# Shaping a minibinder against an isoprenyl transferase

The surface covered by this binder combined exposed hydrocarbon with positive charge. It belonged to an isoprenyl transferase from Actinomycetes and ran from a helix presenting tryptophan, proline and small nonpolar side chains across to an arginine-rich loop and the helix beyond it. The binder, an 88-residue miniprotein, laid two helices over this patch.

Target sequence: MTSTARTAAPPPPVPAELLPRTVAVAMDGNGRWARARGLSRSEGHRAGAERLPELARAALEIGVRRLVVYGFSTENWRRSPQEVAALMRLSEQALGAQRERLHAMGVRVRWSGRPGRLWRGVVRELRATEELTRDNDRLTLDLCVNYGGQAELVDAMAAIARQAGAGVLRPEAVDEELLGRHLYQADGADVELFLRPSGEHRTSNFLLWQLAHAELVFLDVLWPDFERRHLWEAVRIYAERRRRREGVVPDLSSLPRSSTS

Starting binder sequence: DEEEEKVEETKDFIKFMAEQILEALEESEEDPELADELKEYLEYLGEVIDDNYHPEFEGIGDDLEEILEAYAAGNIEEAIEIVEKILD

Modelled complex:
């Protein structure tokens, strides 16, 4: 890819105060993309894997501070053994291939999910990527691998219950802040914008707690075809909804327009 | 045919998961995280065998239970031997 391609689509003209700081993306549509082209599901997943560094680059351009991506769900274990194996192999390969690029962009990568059932090579690559990028601060990228929103809440509740049973925590102290601190990312802010390409209009067990107040944007583009302009479209939609919700009005204090009635 | 291909795909998956279990056992020190990791692998593999039933996989479920019992008893070498049987 040439340097001209990287500057072809300038960021949308959205006031900085209306840009989202925390964006979640469900990377959907790889299988459908491949089928439309007579390609295997594995080829679709491989094509989709290359979109993540480009998404991270686009997010950096507009000042996103946290990007949360849905990589492999707890429900995906129900796919055929062959497809699960292909996804595990691809995950291991993609993490190894992309780690240095993400690091060079100043991206801090964090893993959210359960280690159980993941192949040991995948866990090692996740840990290695976390360690390499630990001190980066331009963008935090939460990779949700073997992640489910219900599982995250169960894990938080189990931890809280153990603390209460040990006398470290009174049941009366349980509130929204305490539960939030027990999620996989204890400093996880509420998501402002949730984006799902591929034309499906649902969250699929993604970030059940964190999406409570998010704007939900659904696009028709399939994930392997996703480009920075699609993020711009989602951000424009977000900004318009935020403007309406908050009642943001330009400051025109020096010019009383209604005096001519 | 599709039935034979499905059985072979499941067999290959079982062997690959057994390799994950073997790697875990061979790297083992007494570690609470390792015990949980083995339990998760064994439970998942049992689910795969149940969901993809075939007479060829008969007895593997019992082998998985024996692996967990041997590990829990501290008998790592016995657990390894049982896993190696599945890989045959």
């Amino acid at each position: 890819m040439t340097s001209t391609a990287r500057t072809a689509a300038p960021p949308p003209p959205v006031p900085a105060e209306l840009l989202p700081r925390t964006v979640a993306v469900a990377m959907d549509g790889n299988g459908r993309w491949a089928r439309a082209r007579g390609l295997s599901r594995s080829e679709g997943h491989r094509a989709g894997a290359e979109r993540l560094p480009e998404l991270a680059r686009a997010a950096l351009e507009i000042g996103v501070r946290r990007l949360v991506v849905y990589g492999f769900s707890t429900e995906n274990w129900r796919r055929s053994p062959q497809e699960v194996a292909a996804l595990m192999r691809l995950s291991e390969q993609a993490l190894g291939a992309q780690r240095e690029r993400l690091h060079a962009m100043g991206v801090r990568v964090r893993w959210s999910g359960r280690p159980g059932r993941l192949w040991r090579g995948v866990v090692r690559e996740l840990r290695a990527t976390e360690e390499l990028t630990r001190d980066n601060d331009r963008l935090t990228l939460d990779l949700c691998v073997n992640y489910g929103g219900q599982a995250e809440l169960v894990d938080a509740m189990a931890a809280i219950a153990r603390q209460a049973g040990a006398g470290v925590l009174r049941p009366e102290a349980v509130d929204e802040e305490l539960l939030g601190r027990h999620l996989y990312q204890a400093d996880g802010a509420d998501v402002e914008l949730f984006l799902r390409p591929s034309g499906e209009h649902r969250t699929s067990n993604f970030l059940l707690w964190q999406l409570a107040h998010a704007e939900l944007v659904f696009l028709d583009v399939l994930w392997p075809d996703f480009e920075r302009r699609h993020l711009w479209e989602a951000v424009r939609i977000y900004a318009e909804r935020r403007r309406r919700r908050e009642g943001v009005v330009p400051d025109l204090s020096s010019l009383p327009r209604s005096s001519t009635s | 045919d599709e039935e034979e291909e499905k059985v072979e795909e499941t067999k290959d998956f079982i062997k690959f998961m057994a390799e994950q279990i073997l790697e875990a056992l061979e790297e083992s020190e007494e570690d609470p995280e390792l015990a949980d990791e083995l339990k998760e692998y064994l439970e998942y593999l049992g689910e795969v065998i149940d969901d993809n039933y075939h007479p060829e996989f008969e007895g593997i479920g019992d082998d998985l239970e024996e692996i967990l019992e041997a590990y829990a008893a501290g008998n790592i070498e016995e657990a390894i031997e049982i896993v190696e049987k599945i890989l045959d």

The binder's first helix placed Phe13 against the target's Pro81, Val84 and Ala85, and Phe16 and Gln20 against the target's Trp119. Its second helix brought Tyr41 and Tyr44 alongside the target's Arg117. Around them, binder glutamates formed salt bridges with the target's Arg117, Arg120 and Arg124.

Every structure here, and every verdict on whether binding rose, fell or held steady, came from computation rather than measurement. Each candidate was built on the running best, initially the starting design, and compared with it.

## Candidate 1: p.Glu23Lys and p.Glu37Lys

Together, p.Glu23Lys and p.Glu37Lys were predicted to diminish binding sharply. The binder's Glu23, on the first helix, had formed salt bridges with the target's Arg120 and Arg124, while its Glu37 reached Arg120 from the second helix. The variant had no reliable modelled position on the target. Two lysines facing an arginine cluster probably turned attraction into repulsion, and the starting design stayed in place.

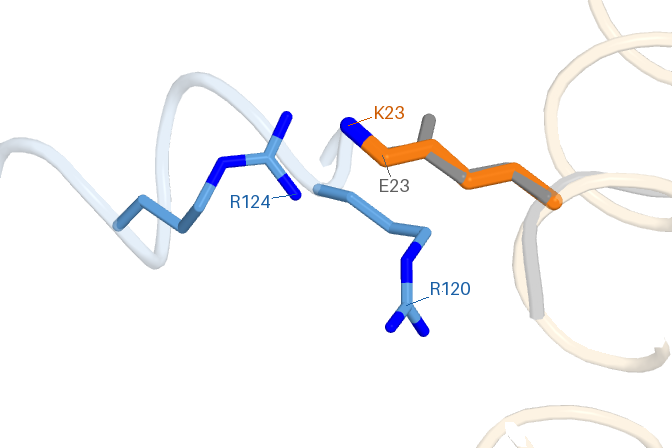
The p.Glu23Lys edit, overlaid on the earlier design's pose near target Arg120 and Arg124, with the old side chain in gray, the new one in orange and target residues in blue. In every panel, a dashed line is a polar contact in that particular model; some don't hold up in repeat predictions, and the text doesn't count them.

## Candidate 2: p.Glu23Asn and p.Glu27Asp

Predicted binding diminished with p.Glu23Asn and p.Glu27Asp, and the pair was dropped. The binder's shorter, neutral Asn23 only grazed the target's Arg120 and made neither of the glutamate's salt bridges. In the binder's adjoining loop, Asp27 kept the bridge to Arg120 that Glu27 had made. The contacts therefore pointed to position 23 as the likelier source of the loss.

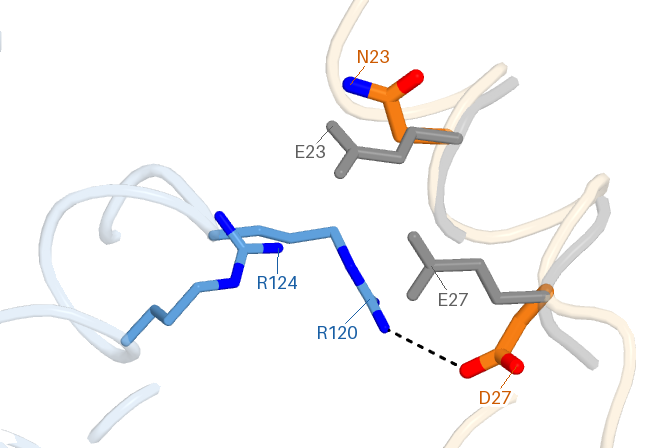
The p.Glu23Asn and p.Glu27Asp edits beside target Arg120 and Arg124.

## Candidate 3: p.Glu9Arg and p.Glu47His

The combination of p.Glu9Arg and p.Glu47His was predicted to diminish binding severely. Early in the binder's first helix, Glu9 had rested against the target's Gln82, and on the second helix Glu47 had paired with the target's Arg117. No dependable complex emerged after the edits, which were discarded. Removing two acids and adding an arginine plausibly made the binder a poorer match for this basic surface.

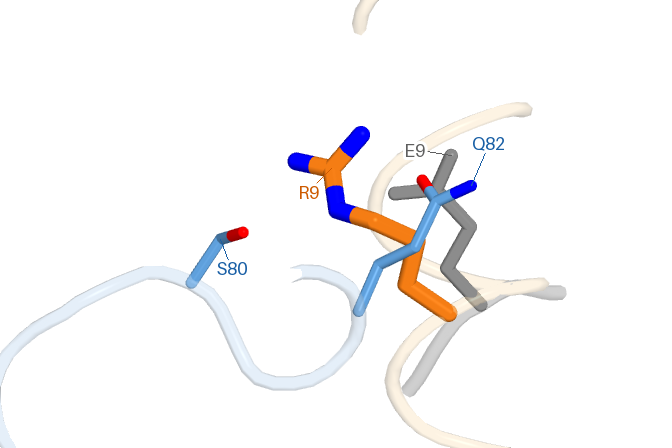
The p.Glu9Arg edit, overlaid on the earlier design's pose, with target Ser80 and Gln82.

## Candidate 4: p.Glu40Asp and p.Tyr44Glu

With p.Glu40Asp and p.Tyr44Glu, a steep drop in binding was predicted. Both sites lay on the binder's second helix, where Glu40 had touched the target's Gly116 and bridged to Arg117, and Tyr44 had lain against the target's Trp77 and Arg117. The variant's placement was too uncertain to interpret, and it was set aside. Extra negative charge apparently could not make up for a shortened acid and a missing aromatic ring.

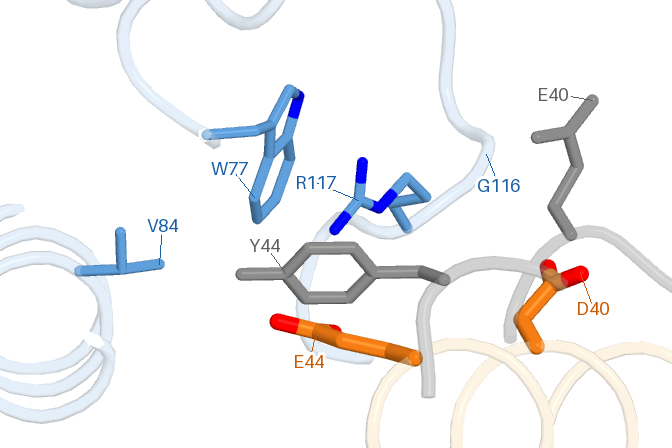
The p.Tyr44Glu and p.Glu40Asp edits with target Trp77, Val84, Gly116 and Arg117.

## Candidate 5: p.Gln20Arg and p.Glu23Pro

Introducing p.Gln20Arg and p.Glu23Pro was predicted to diminish binding greatly. The binder's Gln20 had leaned on the target's Trp119 and hydrogen-bonded to the backbone of Arg120, one helical turn from the salt bridges of binder Glu23. This variant found no convincing pose and went no further. Arginine brought positive charge toward a positive patch, while proline removed an acid and may have distorted the helix.

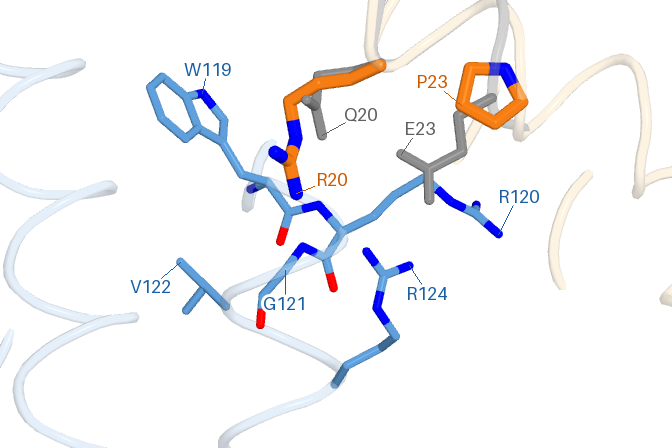
The p.Gln20Arg and p.Glu23Pro edits, overlaid on the earlier design's pose, near target Trp119, Arg120 and Arg124.

## Candidate 6: p.Gln20Tyr and p.Glu23Asp

The edits p.Gln20Tyr and p.Glu23Asp diminished predicted binding and were not kept. The binder's Tyr20 preserved the contact with the target's Trp119 and the backbone hydrogen bond to Arg120, and also packed against that arginine. Binder Asp23, however, had no lasting contact with the target. Elsewhere, the binder's Asp51 gained a salt bridge to the target's Arg78, while its Phe13 lost the target's Val84. The lost bridges at position 23 may have mattered, but the shifts across the interface left the cause open.

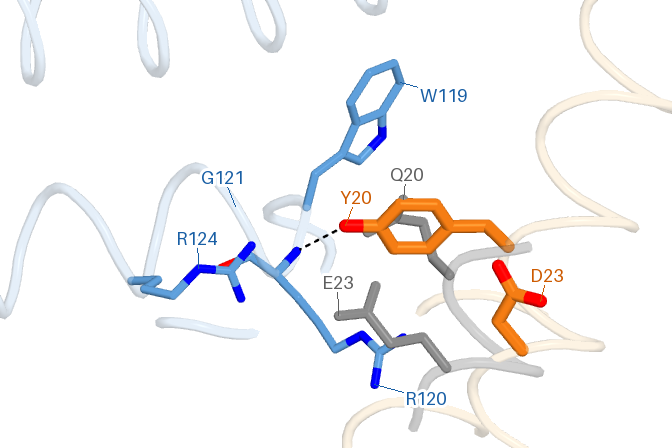
The p.Gln20Tyr and p.Glu23Asp edits near target Trp119, Arg120 and Arg124.

## Candidate 7: p.Ala24Val and p.Glu37Ile

Together, p.Ala24Val and p.Glu37Ile were predicted to boost binding, and this candidate became the running best. On the binder's second helix, Ile37 gave up the glutamate's salt bridge to the target's Arg120 and settled against the target's Pro115. On the first helix, Val24 only brushed Arg120, where alanine had packed against it, and binder Glu23 lost its bridge to the same arginine.

A nonpolar contact with the proline ring may have helped, although the contacts did not fully explain the gain. A salt bridge from binder position 37 appeared to be dispensable.

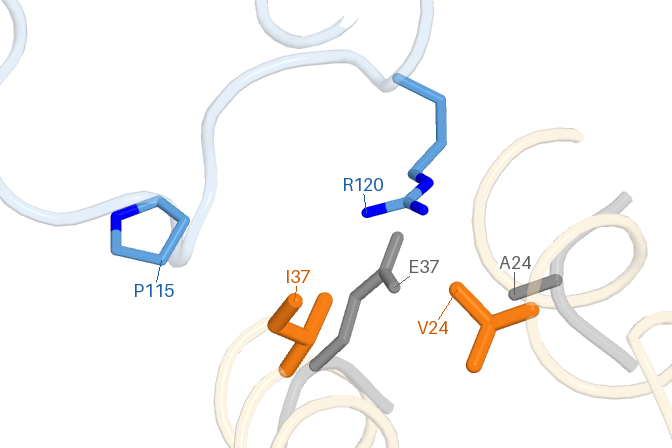
The p.Glu37Ile and p.Ala24Val edits with target Pro115 and Arg120.

## Candidate 8: p.Phe16Leu and p.Asn52Tyr

A large boost in binding was predicted for p.Phe16Leu and p.Asn52Tyr, and both were carried into the new running best. On the binder's first helix, Leu16 packed against the target's Trp119, as phenylalanine had. In the loop after the binder's second helix, Tyr52 rested on the target's Pro81, which asparagine had scarcely reached.

Aromatic rings often stack well on proline, and the smaller leucine may have fitted more easily beside the tryptophan. Since the edits arrived together, neither could be credited alone.

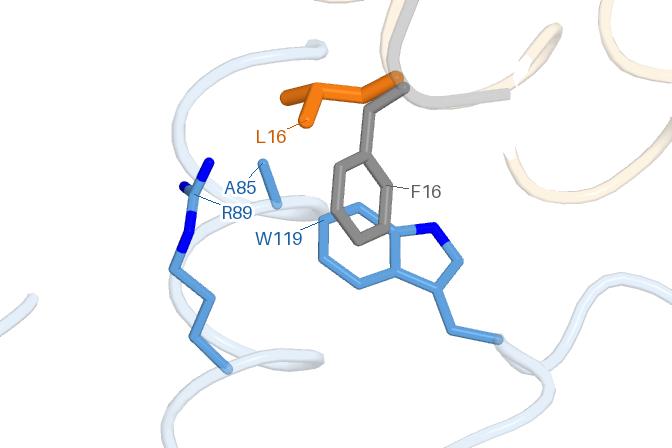
The p.Phe16Leu edit with target Ala85, Arg89 and Trp119.

## Candidate 9: p.Leu16Ile and p.Tyr44Trp

Pairing p.Leu16Ile with p.Tyr44Trp was predicted to diminish binding markedly, so the running best stood. The binder's Ile16 still met the target's Trp119, and its Trp44 added the target's Val84 to the existing contacts with Trp77 and Arg117.

The surroundings rearranged, however. Binder Glu9 gained a backbone hydrogen bond to the target's Gln82, and binder Asp31 and Leu34 reached the target's Arg120. Meanwhile, binder Phe13 lost Val84, Gln20 lost its hydrogen bond to the Arg120 backbone, and Glu23 stopped packing on that arginine. The bulkier ring or the differently branched isoleucine may have nudged the binder out of a better fit.

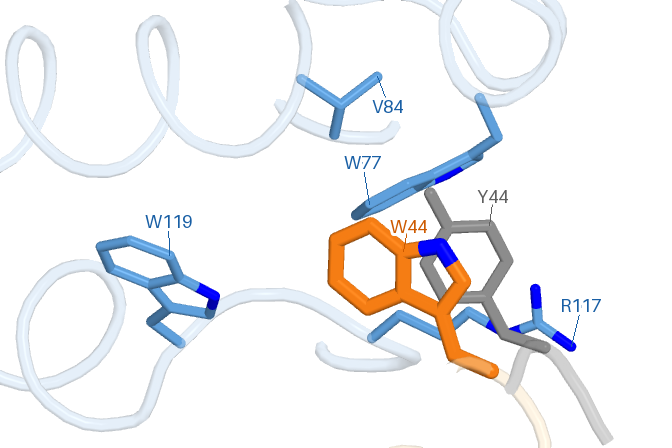
The p.Tyr44Trp edit among target Trp77, Val84, Arg117 and Trp119.

## Candidate 10: p.Glu40Tyr and p.Glu43Lys

Predicted binding fell heavily after p.Glu40Tyr and p.Glu43Lys, and neither edit was retained. The binder's Tyr40 still touched the target's Gly116 but could not replace the salt bridge to Arg117. One turn along the second helix, binder Glu43 had been in marginal contact with that arginine, and Lys43 held no stable contact at all. Binder Val48 gained packing on the target's Pro81, but this was probably outweighed by the loss of negative charge around Arg117.

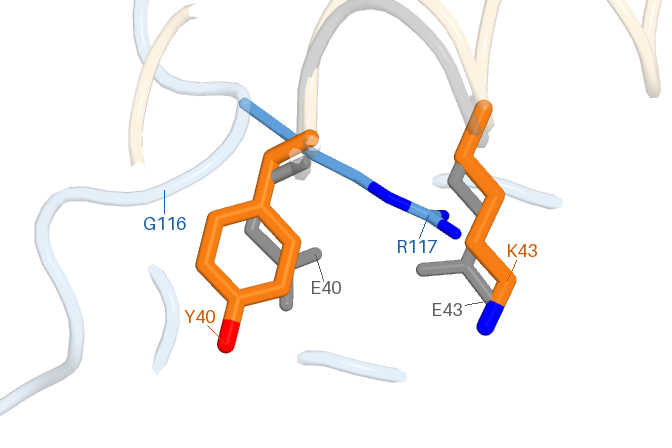
The p.Glu40Tyr and p.Glu43Lys edits beside target Gly116 and Arg117.

## Candidate 11: p.Phe13Leu and p.Glu27Asp

For p.Phe13Leu with p.Glu27Asp, the prediction was greatly diminished binding, and the running best was unchanged. The binder's Phe13 had spanned the target's Pro81, Val84 and Ala85, whereas Leu13 reached only Pro81. Binder Asp27 again maintained the salt bridge to the target's Arg120. The likelier explanation was that leucine covered too little of this nonpolar patch, though a cost from the aspartate could not be excluded.

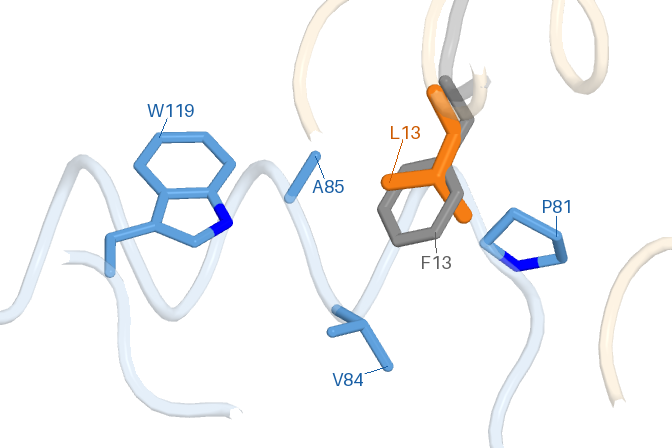
The p.Phe13Leu edit with target Pro81, Val84, Ala85 and Trp119.

## Candidate 12: p.Phe13Glu and p.Glu40Ala

Combining p.Phe13Glu and p.Glu40Ala was predicted to diminish binding drastically. The edits removed the binder's ring from the target's Pro81, Val84 and Ala85, along with the acid that had paired with the target's Arg117. No trustworthy pose remained, and the candidate was abandoned. Glutamate is costly to bury against hydrocarbon and alanine cannot form a salt bridge, so both helices may have lost their footing.

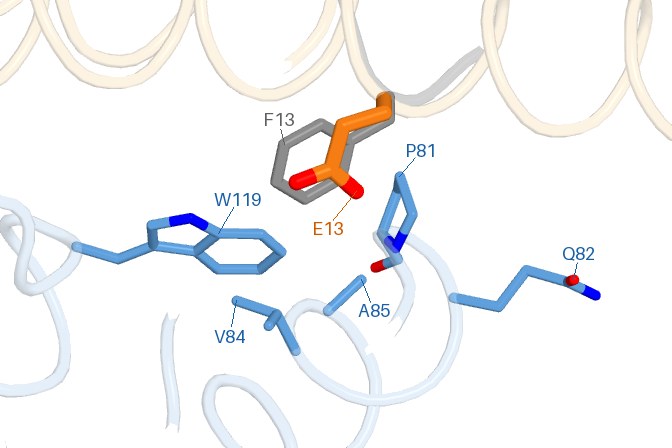
The p.Phe13Glu edit, overlaid on the earlier design's pose, near target Pro81, Val84, Ala85 and Trp119.

## Candidate 13: p.Glu23Asp and p.Tyr52Phe

The pair p.Glu23Asp and p.Tyr52Phe was predicted to diminish binding and was not adopted. This time the binder's Asp23 packed on the target's Arg120 and bridged to both Arg120 and Arg124, where Glu23 in the running best had bridged only to Arg124. Binder Phe52, however, lost the tyrosine's hold on the target's Pro81. That loss was the more visible problem, although the contacts did not show why removing a hydroxyl should cause it.

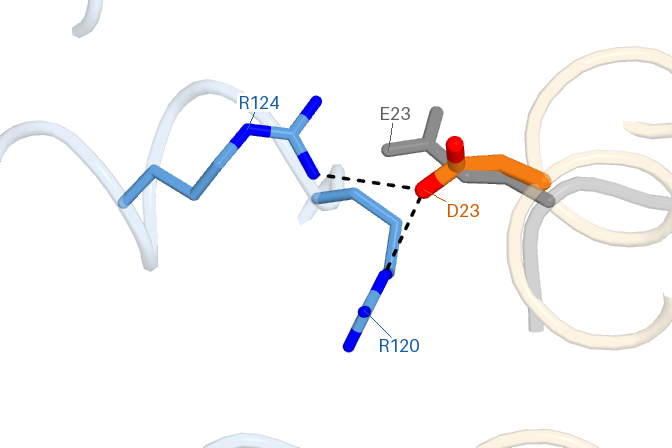
The p.Glu23Asp edit with target Arg120 and Arg124.

## Candidate 14: p.Glu9Gln and p.Val48Ile

With p.Glu9Gln and p.Val48Ile, predicted binding was essentially unchanged, and the running best was kept. The binder's Gln9 packed against and hydrogen-bonded to the target's Gln82 just as Glu9 had, suggesting that this contact did not require a charge. On the binder's second helix, Ile48 made fuller contact with the target's Pro81 than valine had, with no evident net benefit.

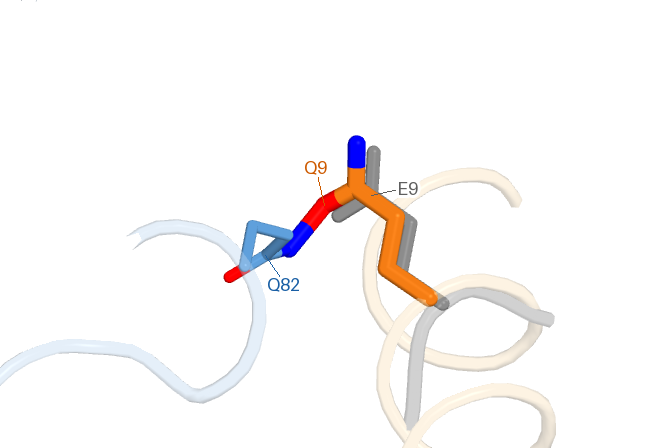
The p.Glu9Gln edit beside target Gln82.

## Candidate 15: p.Ile37Gln

On its own, p.Ile37Gln was predicted to boost binding, making this the running best. In the design it replaced, the binder's Ile37 had only skimmed the target's Arg120. Gln37 hydrogen-bonded to the backbone of the target's Pro115, Gly116 and Leu118, packed against Pro115 and Gly116, and formed another hydrogen bond to Arg120. Nearby, binder Glu33 gained a salt bridge to Arg120 and Leu34 packed against it, while binder Tyr41 lost its contact there.

The gain belonged to this one edit. Glutamine's amide can both donate and accept hydrogen bonds, which probably let it satisfy exposed loop backbone in a way isoleucine could not.

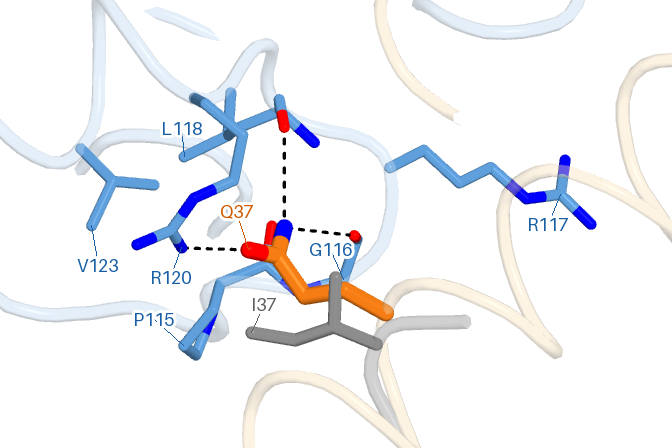
The p.Ile37Gln edit with target Pro115, Gly116, Arg117, Leu118 and Arg120.

## The final design

Candidate 15 was the best overall, with a confidently modelled interface and far better predicted binding than the starting design. Relative to the start, it carried p.Phe16Leu, p.Ala24Val, p.Glu37Gln and p.Asn52Tyr.

Final binder sequence: DEEEEKVEETKDFIKLMAEQILEVLEESEEDPELADQLKEYLEYLGEVIDDYYHPEFEGIGDDLEEILEAYAAGNIEEAIEIVEKILD

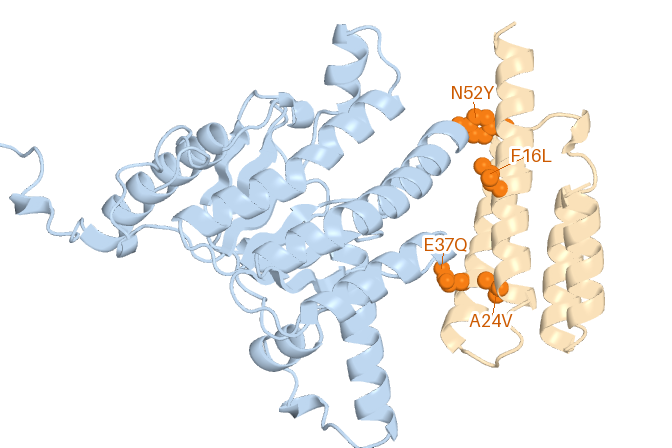
The final complex, with the target in pale blue, the binder in pale orange and side chains that differ from the start as orange spheres.

## What this target wants from a binder

On the nonpolar side, the predictions favored closely fitted side chains: binder Phe13 over the target's Pro81 and Ala85, Leu16 against Trp119, Tyr44 against Trp77 and Arg117, and Tyr52 on Pro81. Most evidence came from paired edits, so these preferences are inferences.

Along the target's loop, the predictions favored hydrogen bonds to the backbone. Binder Gln37 had the most direct support, while Gln20 and Tyr41 made similar contacts. Around the arginines, they favored keeping acids, particularly binder Glu23 facing the target's Arg124 and Glu40 and Glu47 facing Arg117. Binder positions 9 and 48 appeared to tolerate conservative changes.

The predictions argued against adding positive charge near the arginines, putting proline in the first helix, or replacing the rings at binder positions 13 and 44 with acids. Even close substitutes, such as leucine at 13, isoleucine at 16, aspartate at 23, tryptophan at 44 and phenylalanine at 52, appeared only in candidates with weaker predicted binding.